The starting design, a nanobody (VHH) of 113 residues, was modelled against the transcriptional regulatory protein tctD from Gammaproteobacteria, with all three complementarity-determining regions (CDRs) resting on a patch of strands and loops. All structures and binding effects described here were computed, and none was measured.

Target sequence: MSAPMITWASPLISANSRRAAGCCCGARGHASEVVQVGGFQFDNAAHKVSLDGEVIELPNREYRLLEILVGRLSQVVGKDQIGNGLFGFDDEAGPNAIELYVGRLRRKLAAAPLRITTVRGVGYLLEASDGPADGDG

Starting design: DVQLVESGGGLVQPGGSLRLSCAASESIASIRILAWYRQGPGEQRELVAVILRNGNTHYADSVKGRFTISRDNAKNMVYLLMSNLRPEDTAVYYCNRNDKDPWGQGTQVTVSS

Computed backbone of the complex, before any changes:
């Protein structure tokens, strides 16, 4: 009792558990991808985004944008690919719709150890921001 | 400001290869985004390839599979290996950090029989 295992290092224990290993033989636990960058956590299986244990509420389009960017963490994602992922066959999306959602997402993630960078002429890049801020931010 | 000086251009036949070089005046190790651009006659400057600090790359569709961007942080160099060159690859090629002033003079690549 004097050395409780109540730390939220339970994600580490869970990562080593049979649930994190993705065993499907009689257990319902499939391996789920949880992306963690510092205190930021993206759990797509639970449809949950959090920072330091506090849930960040995202509307569907912002959540979907984050899902696309996190799925290609540290890789450039082109505007066409983002558009296809956000809008499907809906042609009501204007040419600035992606920039609008990126701006909203940037503001909601401002306290997170993440950076969304505009790659001119290409699209967007989500990275961990554990270094000094650069002039692009 | 980091100065980027392009070299290695020249005249080459269709199907040929060239390697472009970009020498930086300062360390590039901390630069998150480096890229090659090109501008053909009467055209707007367009992105060719991007390389990130972590080594990840992105290519324009028109050059994917034929061009390879690389960076050598120890030598402060960025390279563009161009293979299977086509007449439409004829352009002045520029090295830059994410479409920011200032631009170098560029290096001319001419693909012609």
């Amino acid at each position: 009792m004097s050395a409780p295992m109540i730390t939220w290092a339970s994600p580490l224990i869970s990562a080593n558990s049979r649930r994190a290993a993705g065993c499907c033989c009689g257990a319902r636990g499939h391996a789920s991808e949880v992306v963690q960058v510092g205190g930021f956590q993206f759990d797509n299986a639970a449809h949950k985004v959090s920072l330091d244990g506090e849930v960040i509420e995202l509307p569907n389009r912002e959540y979907r944008l984050l899902e696309i960017l996190v799925g290609r963490l540290s890789q450039v994602v082109g505007k066409d690919q983002i558009g296809n992922g956000l809008f499907g066959f809906d042609d009501e999306a204007g040419p600035n719709a992606i920039e609008l959602y990126v701006g909203r997402l940037r503001r909601k993630l401002a306290a997170a150890p993440l950076r969304i960078t505009t790659v001119r002429g290409v699209g967007y890049l989500l990275e961990a921001s554990d270094g000094p801020a650069d002039g692009d931010g | 400001d980091v100065q980027l000086v392009e070299s290695g251009g020249g005249l080459v036949q269709p199907g040929g290869s060239l390697r472009l070089s970009c020498a930086a005046s300062e360390s590039i190790a901390s630069i998150r985004i480096l890229a090659w651009y090109r501008q053909g006659p009467g055209e707007q400057r367009e992105l060719v390839a991007v390389i990130l600090r972590n080594g990840n790359t992105h290519y324009a569709d028109s050059v994917k599979g034929r061009f390879t961007i690389s960076r050598d942080n120890a030598k402060n160099m960025v390279y563009l290996l161009m293979s299977n060159l086509r007449p439409e690859d004829t352009a002045v090629y520029y090295c830059n950090r994410n479409d920011k002033d200032p631009w170098g003079q560029g290096t001319q690549v001419t693909v012609s029989s």

Residues are numbered sequentially along each chain, without an antibody numbering scheme. In CDR1, R32 formed salt bridges with target E127 and D134 and a hydrogen bond to target T117, while lying near the target's like-charged R115. In CDR2, N54 and N56 hydrogen-bonded to the backbone of target S74, and L52 and H58 together covered target V76, V122 and L125. Framework L47 also touched target V122. In CDR3, N98 and D99 lay against target R120, and K100 paired with target D136.

## Round 1: N98K

The CDR3 mutation N98K ranked far lower than the starting design, which remained the running best. The asparagine had hydrogen-bonded to the backbone of target T118 and R120 and rested against target V119 and R120. The variant could not be placed reliably, perhaps because a long, charged lysine cannot mimic a short amide that both donates and accepts hydrogen bonds.

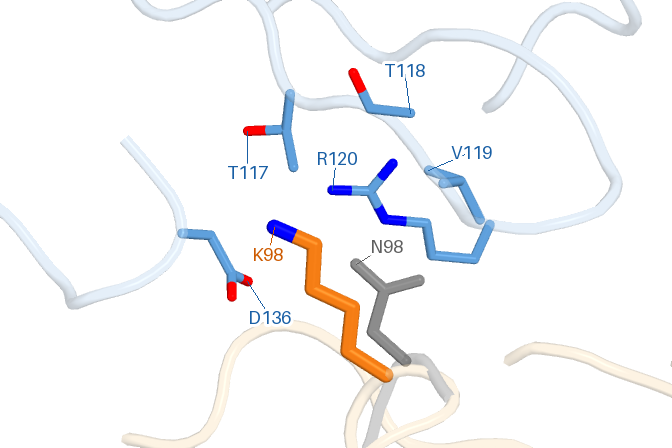
N98K laid onto the earlier pose, with the old side chain gray, the new one orange, and target T117, T118, V119, R120 and D136 blue. Here and below, any dashes link polar atoms that lie close in one sampled model; only those that persist from model to model count as bonds in the text.

## Round 2: K100R

K100R, also in CDR3, left predicted binding about the same and was not kept. The lysine's salt bridge with target D136 gave way to packing and a hydrogen bond to that residue's backbone. Binder R97 gained a salt bridge with the same aspartate, which may have compensated.

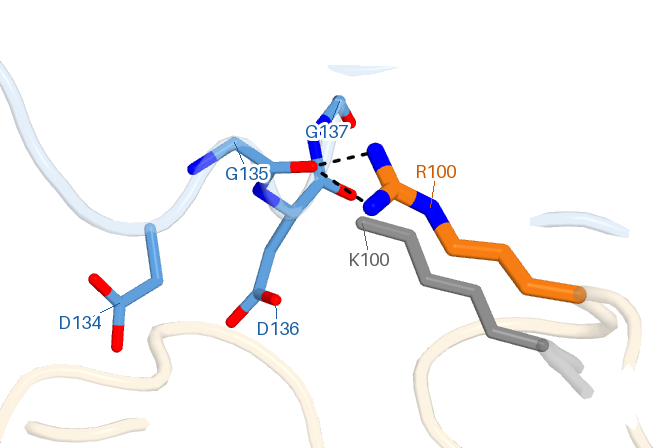
K100R beside target D134, G135, D136 and G137.

## Round 3: K100Y

With K100Y, the nanobody was predicted to bind worse than the starting design. The tyrosine lay against target R120, and binder D99 gained a backbone hydrogen bond to that arginine. These contacts apparently did not make up for the lost salt bridge with target D136.

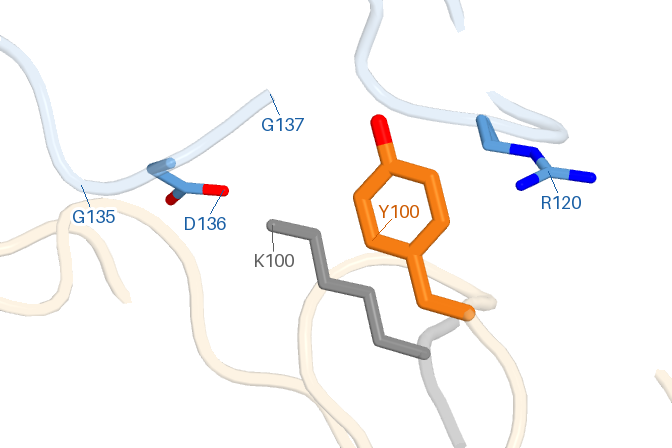
K100Y with target R120, G135, D136 and G137.

## Round 4: L52Y

In CDR2, L52Y was computed to be strongly unfavorable. Leucine had made hydrophobic contact with target V76 and L125, whereas the variant yielded no dependable binding geometry. A large ring with a polar tip may not have fitted against this nonpolar surface.

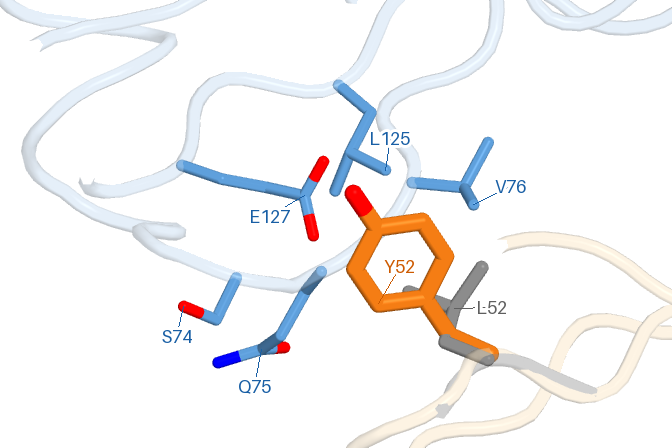
L52Y superposed on the earlier pose, near target S74, Q75, V76, L125 and E127.

## Round 5: N56Q

The CDR2 mutation N56Q ranked higher and became the running best. Glutamine kept the hydrogen bond to the backbone of target S74, added one to the backbone of target V76, and lay against target Q75. Its extra methylene probably let the amide reach further along this loop. Elsewhere, binder L47 exchanged target V122 for G121, and binder L52 lost contact with target L125.

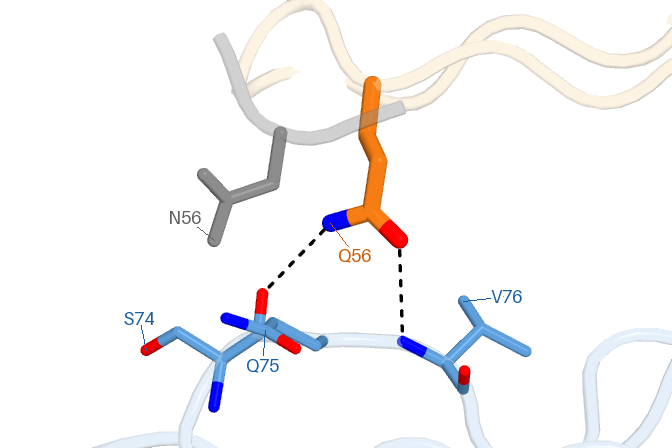
N56Q alongside target S74, Q75 and V76.

## Round 6: I33V

Added to N56Q, the CDR1 mutation I33V was computed to be favorable, and the running best now carried both. Isoleucine and valine each touched target V119, so the contacts did not explain the gain. Valine, one carbon smaller but still β-branched, may simply have fitted more easily.

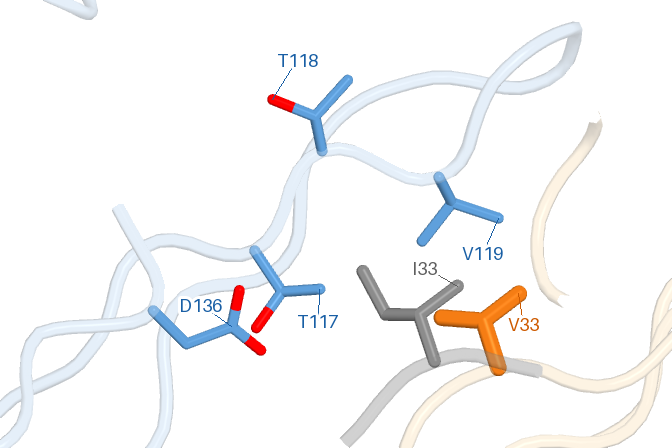
I33V with target T117, T118, V119 and D136.

## Round 7: V33L

V33L ranked far below the running best, so valine stayed. Leucine still touched target V119, but the nanobody shifted. Binder V50 gained contact with that valine, binder L52 left it for target L125, and binder N98 lost its packing against target R120. Since the equally large isoleucine had been tolerated, leucine's different branching was plausibly part of the problem.

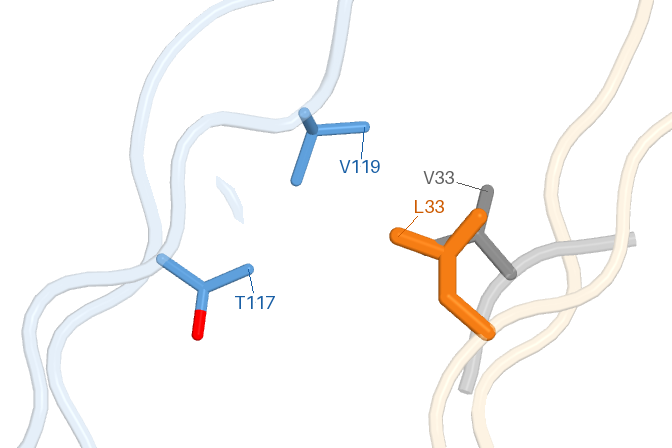
V33L near target T117 and V119.

## Round 8: N54S

Shortening a CDR2 side chain through N54S was computed to be unfavorable. Asparagine had hydrogen-bonded to the backbone of target S74, which serine only grazed. Binder Q56 also lost its bond to that backbone, suggesting that the two amides supported each other. A new contact between binder R32 and target E127 evidently did not compensate.

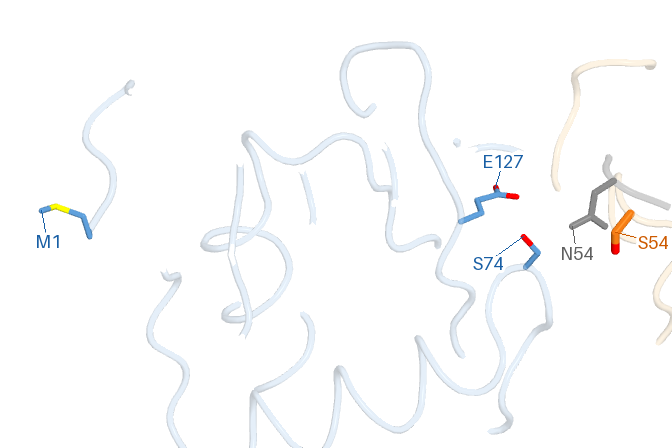
N54S with target M1, S74 and E127.

## Round 9: N98W

The N98W variant was predicted to bind far worse than the running best. No reliable placement emerged for it. Tryptophan was probably too bulky to sit where asparagine had bonded to the backbone of target T118 and R120. As with lysine, a larger side chain seemed unable to replace the compact amide.

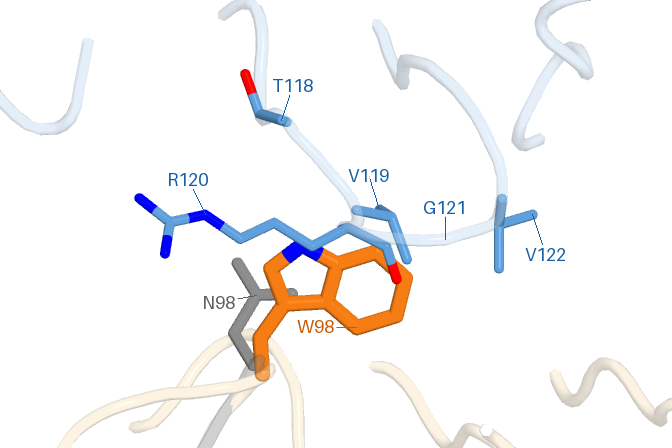
N98W overlaid on the earlier pose, beside target T118, V119, R120, G121 and V122.

## Round 10: N54Y

N54Y ranked lower and was set aside. Tyrosine traded the hydrogen bond to the backbone of target S74 for one to target D130, while binder H58 gained contact with target V76. Both replacements of binder N54 thus gave up the same backbone bond, which was likely worth more than the contacts gained.

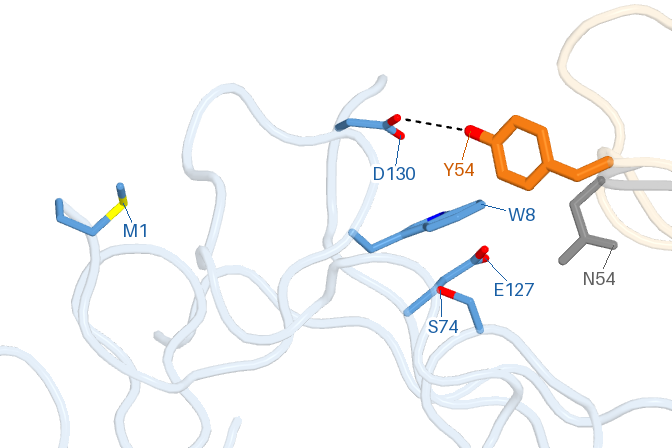
N54Y among target M1, W8, S74, E127 and D130.

## Round 11: K100Y

Tried again, now alongside I33V and N56Q, K100Y ranked about level with the running best and was not adopted. Tyrosine rested on target R120 and hydrogen-bonded to the backbone of target D136. In this background the lysine had only brushed target R120, so there was no salt bridge to lose, which may explain the difference from round 3.

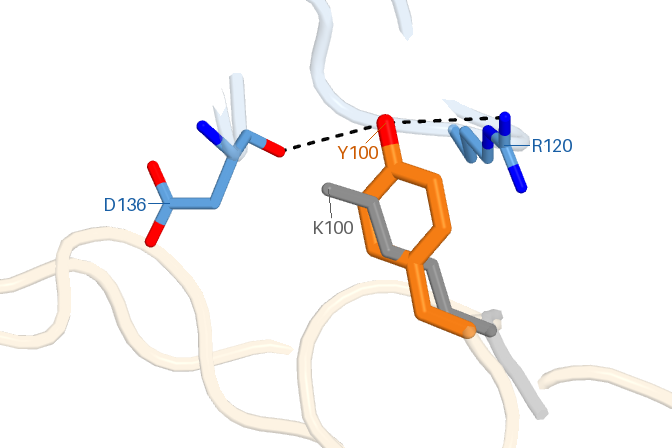
K100Y with target R120 and D136.

## Round 12: L52I

L52I was computed to be roughly neutral, and leucine was retained. Isoleucine preserved the contact with target V119 and added target V76, which binder H58 also gained. Set beside the tyrosine result, this suggested that the site suited a medium-sized aliphatic residue of either shape.

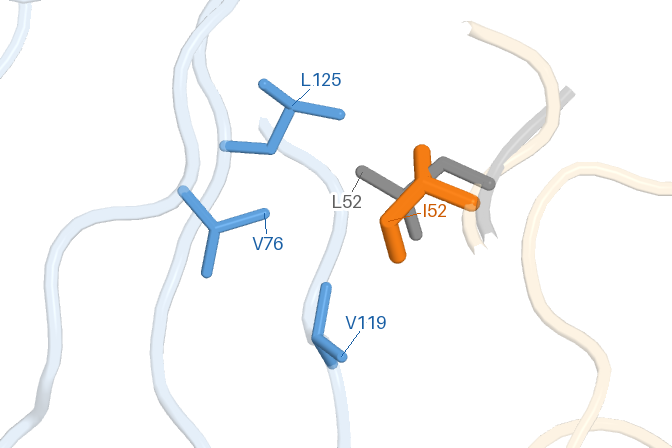
L52I beside target V76, V119 and L125.

## Round 13: H58E

The CDR2 mutation H58E gave a design predicted to bind much worse. Histidine had rested on target V122, and glutamate touched both that residue and target V76, but binder Q56 lost its bond to the backbone of target S74. Holding a carboxylate against two valines probably cost hydration without supplying a charged partner.

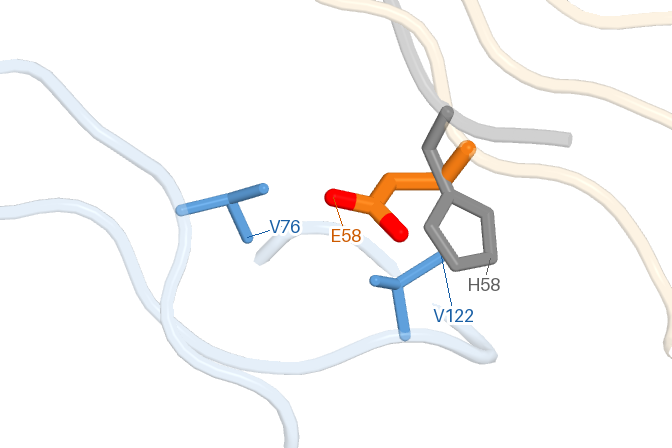
H58E next to target V76 and V122.

## Round 14: D99Y

In CDR3, D99Y ranked lower than the running best. Both side chains lay against target R120, so the contacts offered no clear cause. Aspartate may have benefited from attraction to the positive arginine, even without a salt bridge.

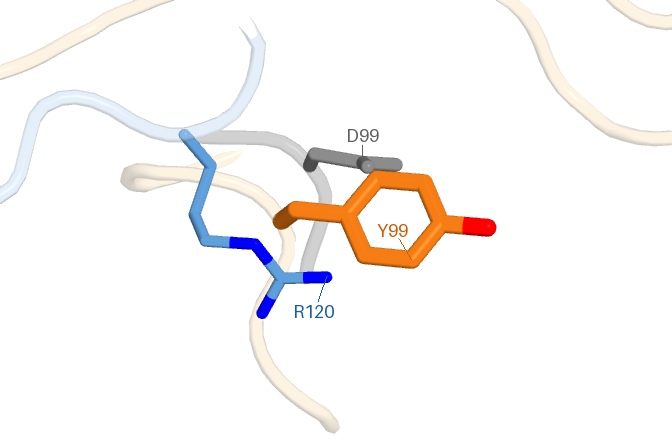
D99Y beside target R120.

## Round 15: Q56N

Restoring the original residue through Q56N was computed to be unfavorable, and glutamine stayed. Asparagine still bonded to the backbone of target S74 but lost the contact with target Q75, and binder L52 came away from target V119. This agreed with round 5 and suggested that the longer amide also helped with V33 present in the binder.

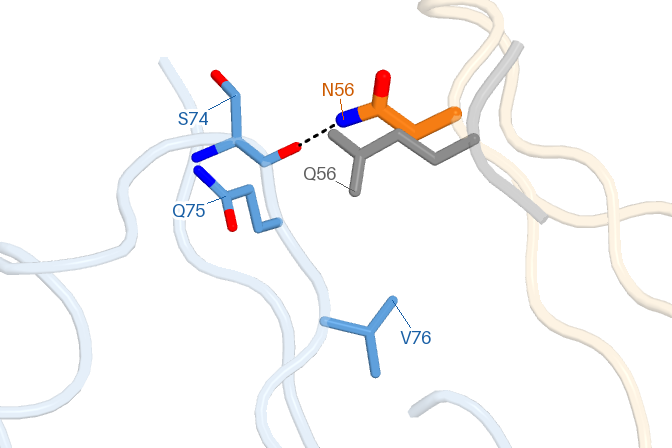
Q56N with target S74, Q75 and V76.

## The final design and the target's preferences

The best design overall carried I33V and N56Q. It was predicted to bind better than the starting design, although its interface was modelled with only moderate confidence.

Final design: DVQLVESGGGLVQPGGSLRLSCAASESIASIRVLAWYRQGPGEQRELVAVILRNGQTHYADSVKGRFTISRDNAKNMVYLLMSNLRPEDTAVYYCNRNDKDPWGQGTQVTVSS

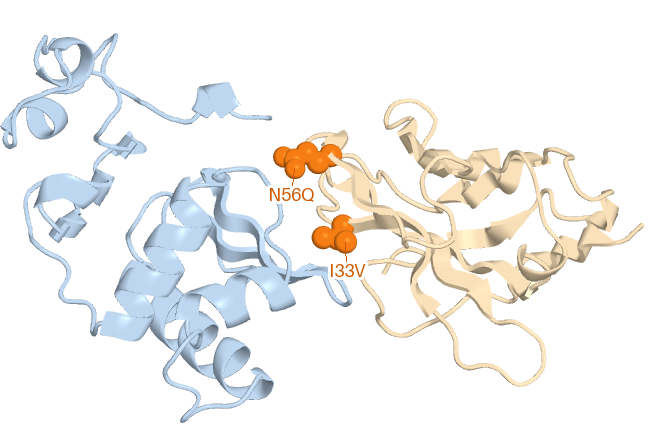
The final complex, with the target pale blue, the binder pale orange, and the side chains changed by I33V and N56Q as orange spheres.

The predictions favored a binder that met the target's backbone with amides of suitable length: N98 at target T118 and R120, N54 at target S74, and the longer Q56 at target S74 and Q75. Against target V119 they favored modest aliphatic side chains, with valine at binder position 33 and leucine or isoleucine at 52. Binder H58 on target V122 and binder D99 on target R120 each outranked the one alternative tried. Binder position 100 was more permissive, apparently provided that an existing salt bridge to target D136 was not lost without replacement. Binder R32 and R53 paired with target D130 in the final model, but neither was varied, so their importance remained untested.

The predictions weighed most heavily against lysine or tryptophan at binder position 98, tyrosine at 52, leucine at 33 and glutamate at 58, and less heavily against serine or tyrosine at 54 and tyrosine at 99. Overall, they favored small adjustments of length that preserved backbone hydrogen bonds and hydrophobic fit over added bulk or new charge.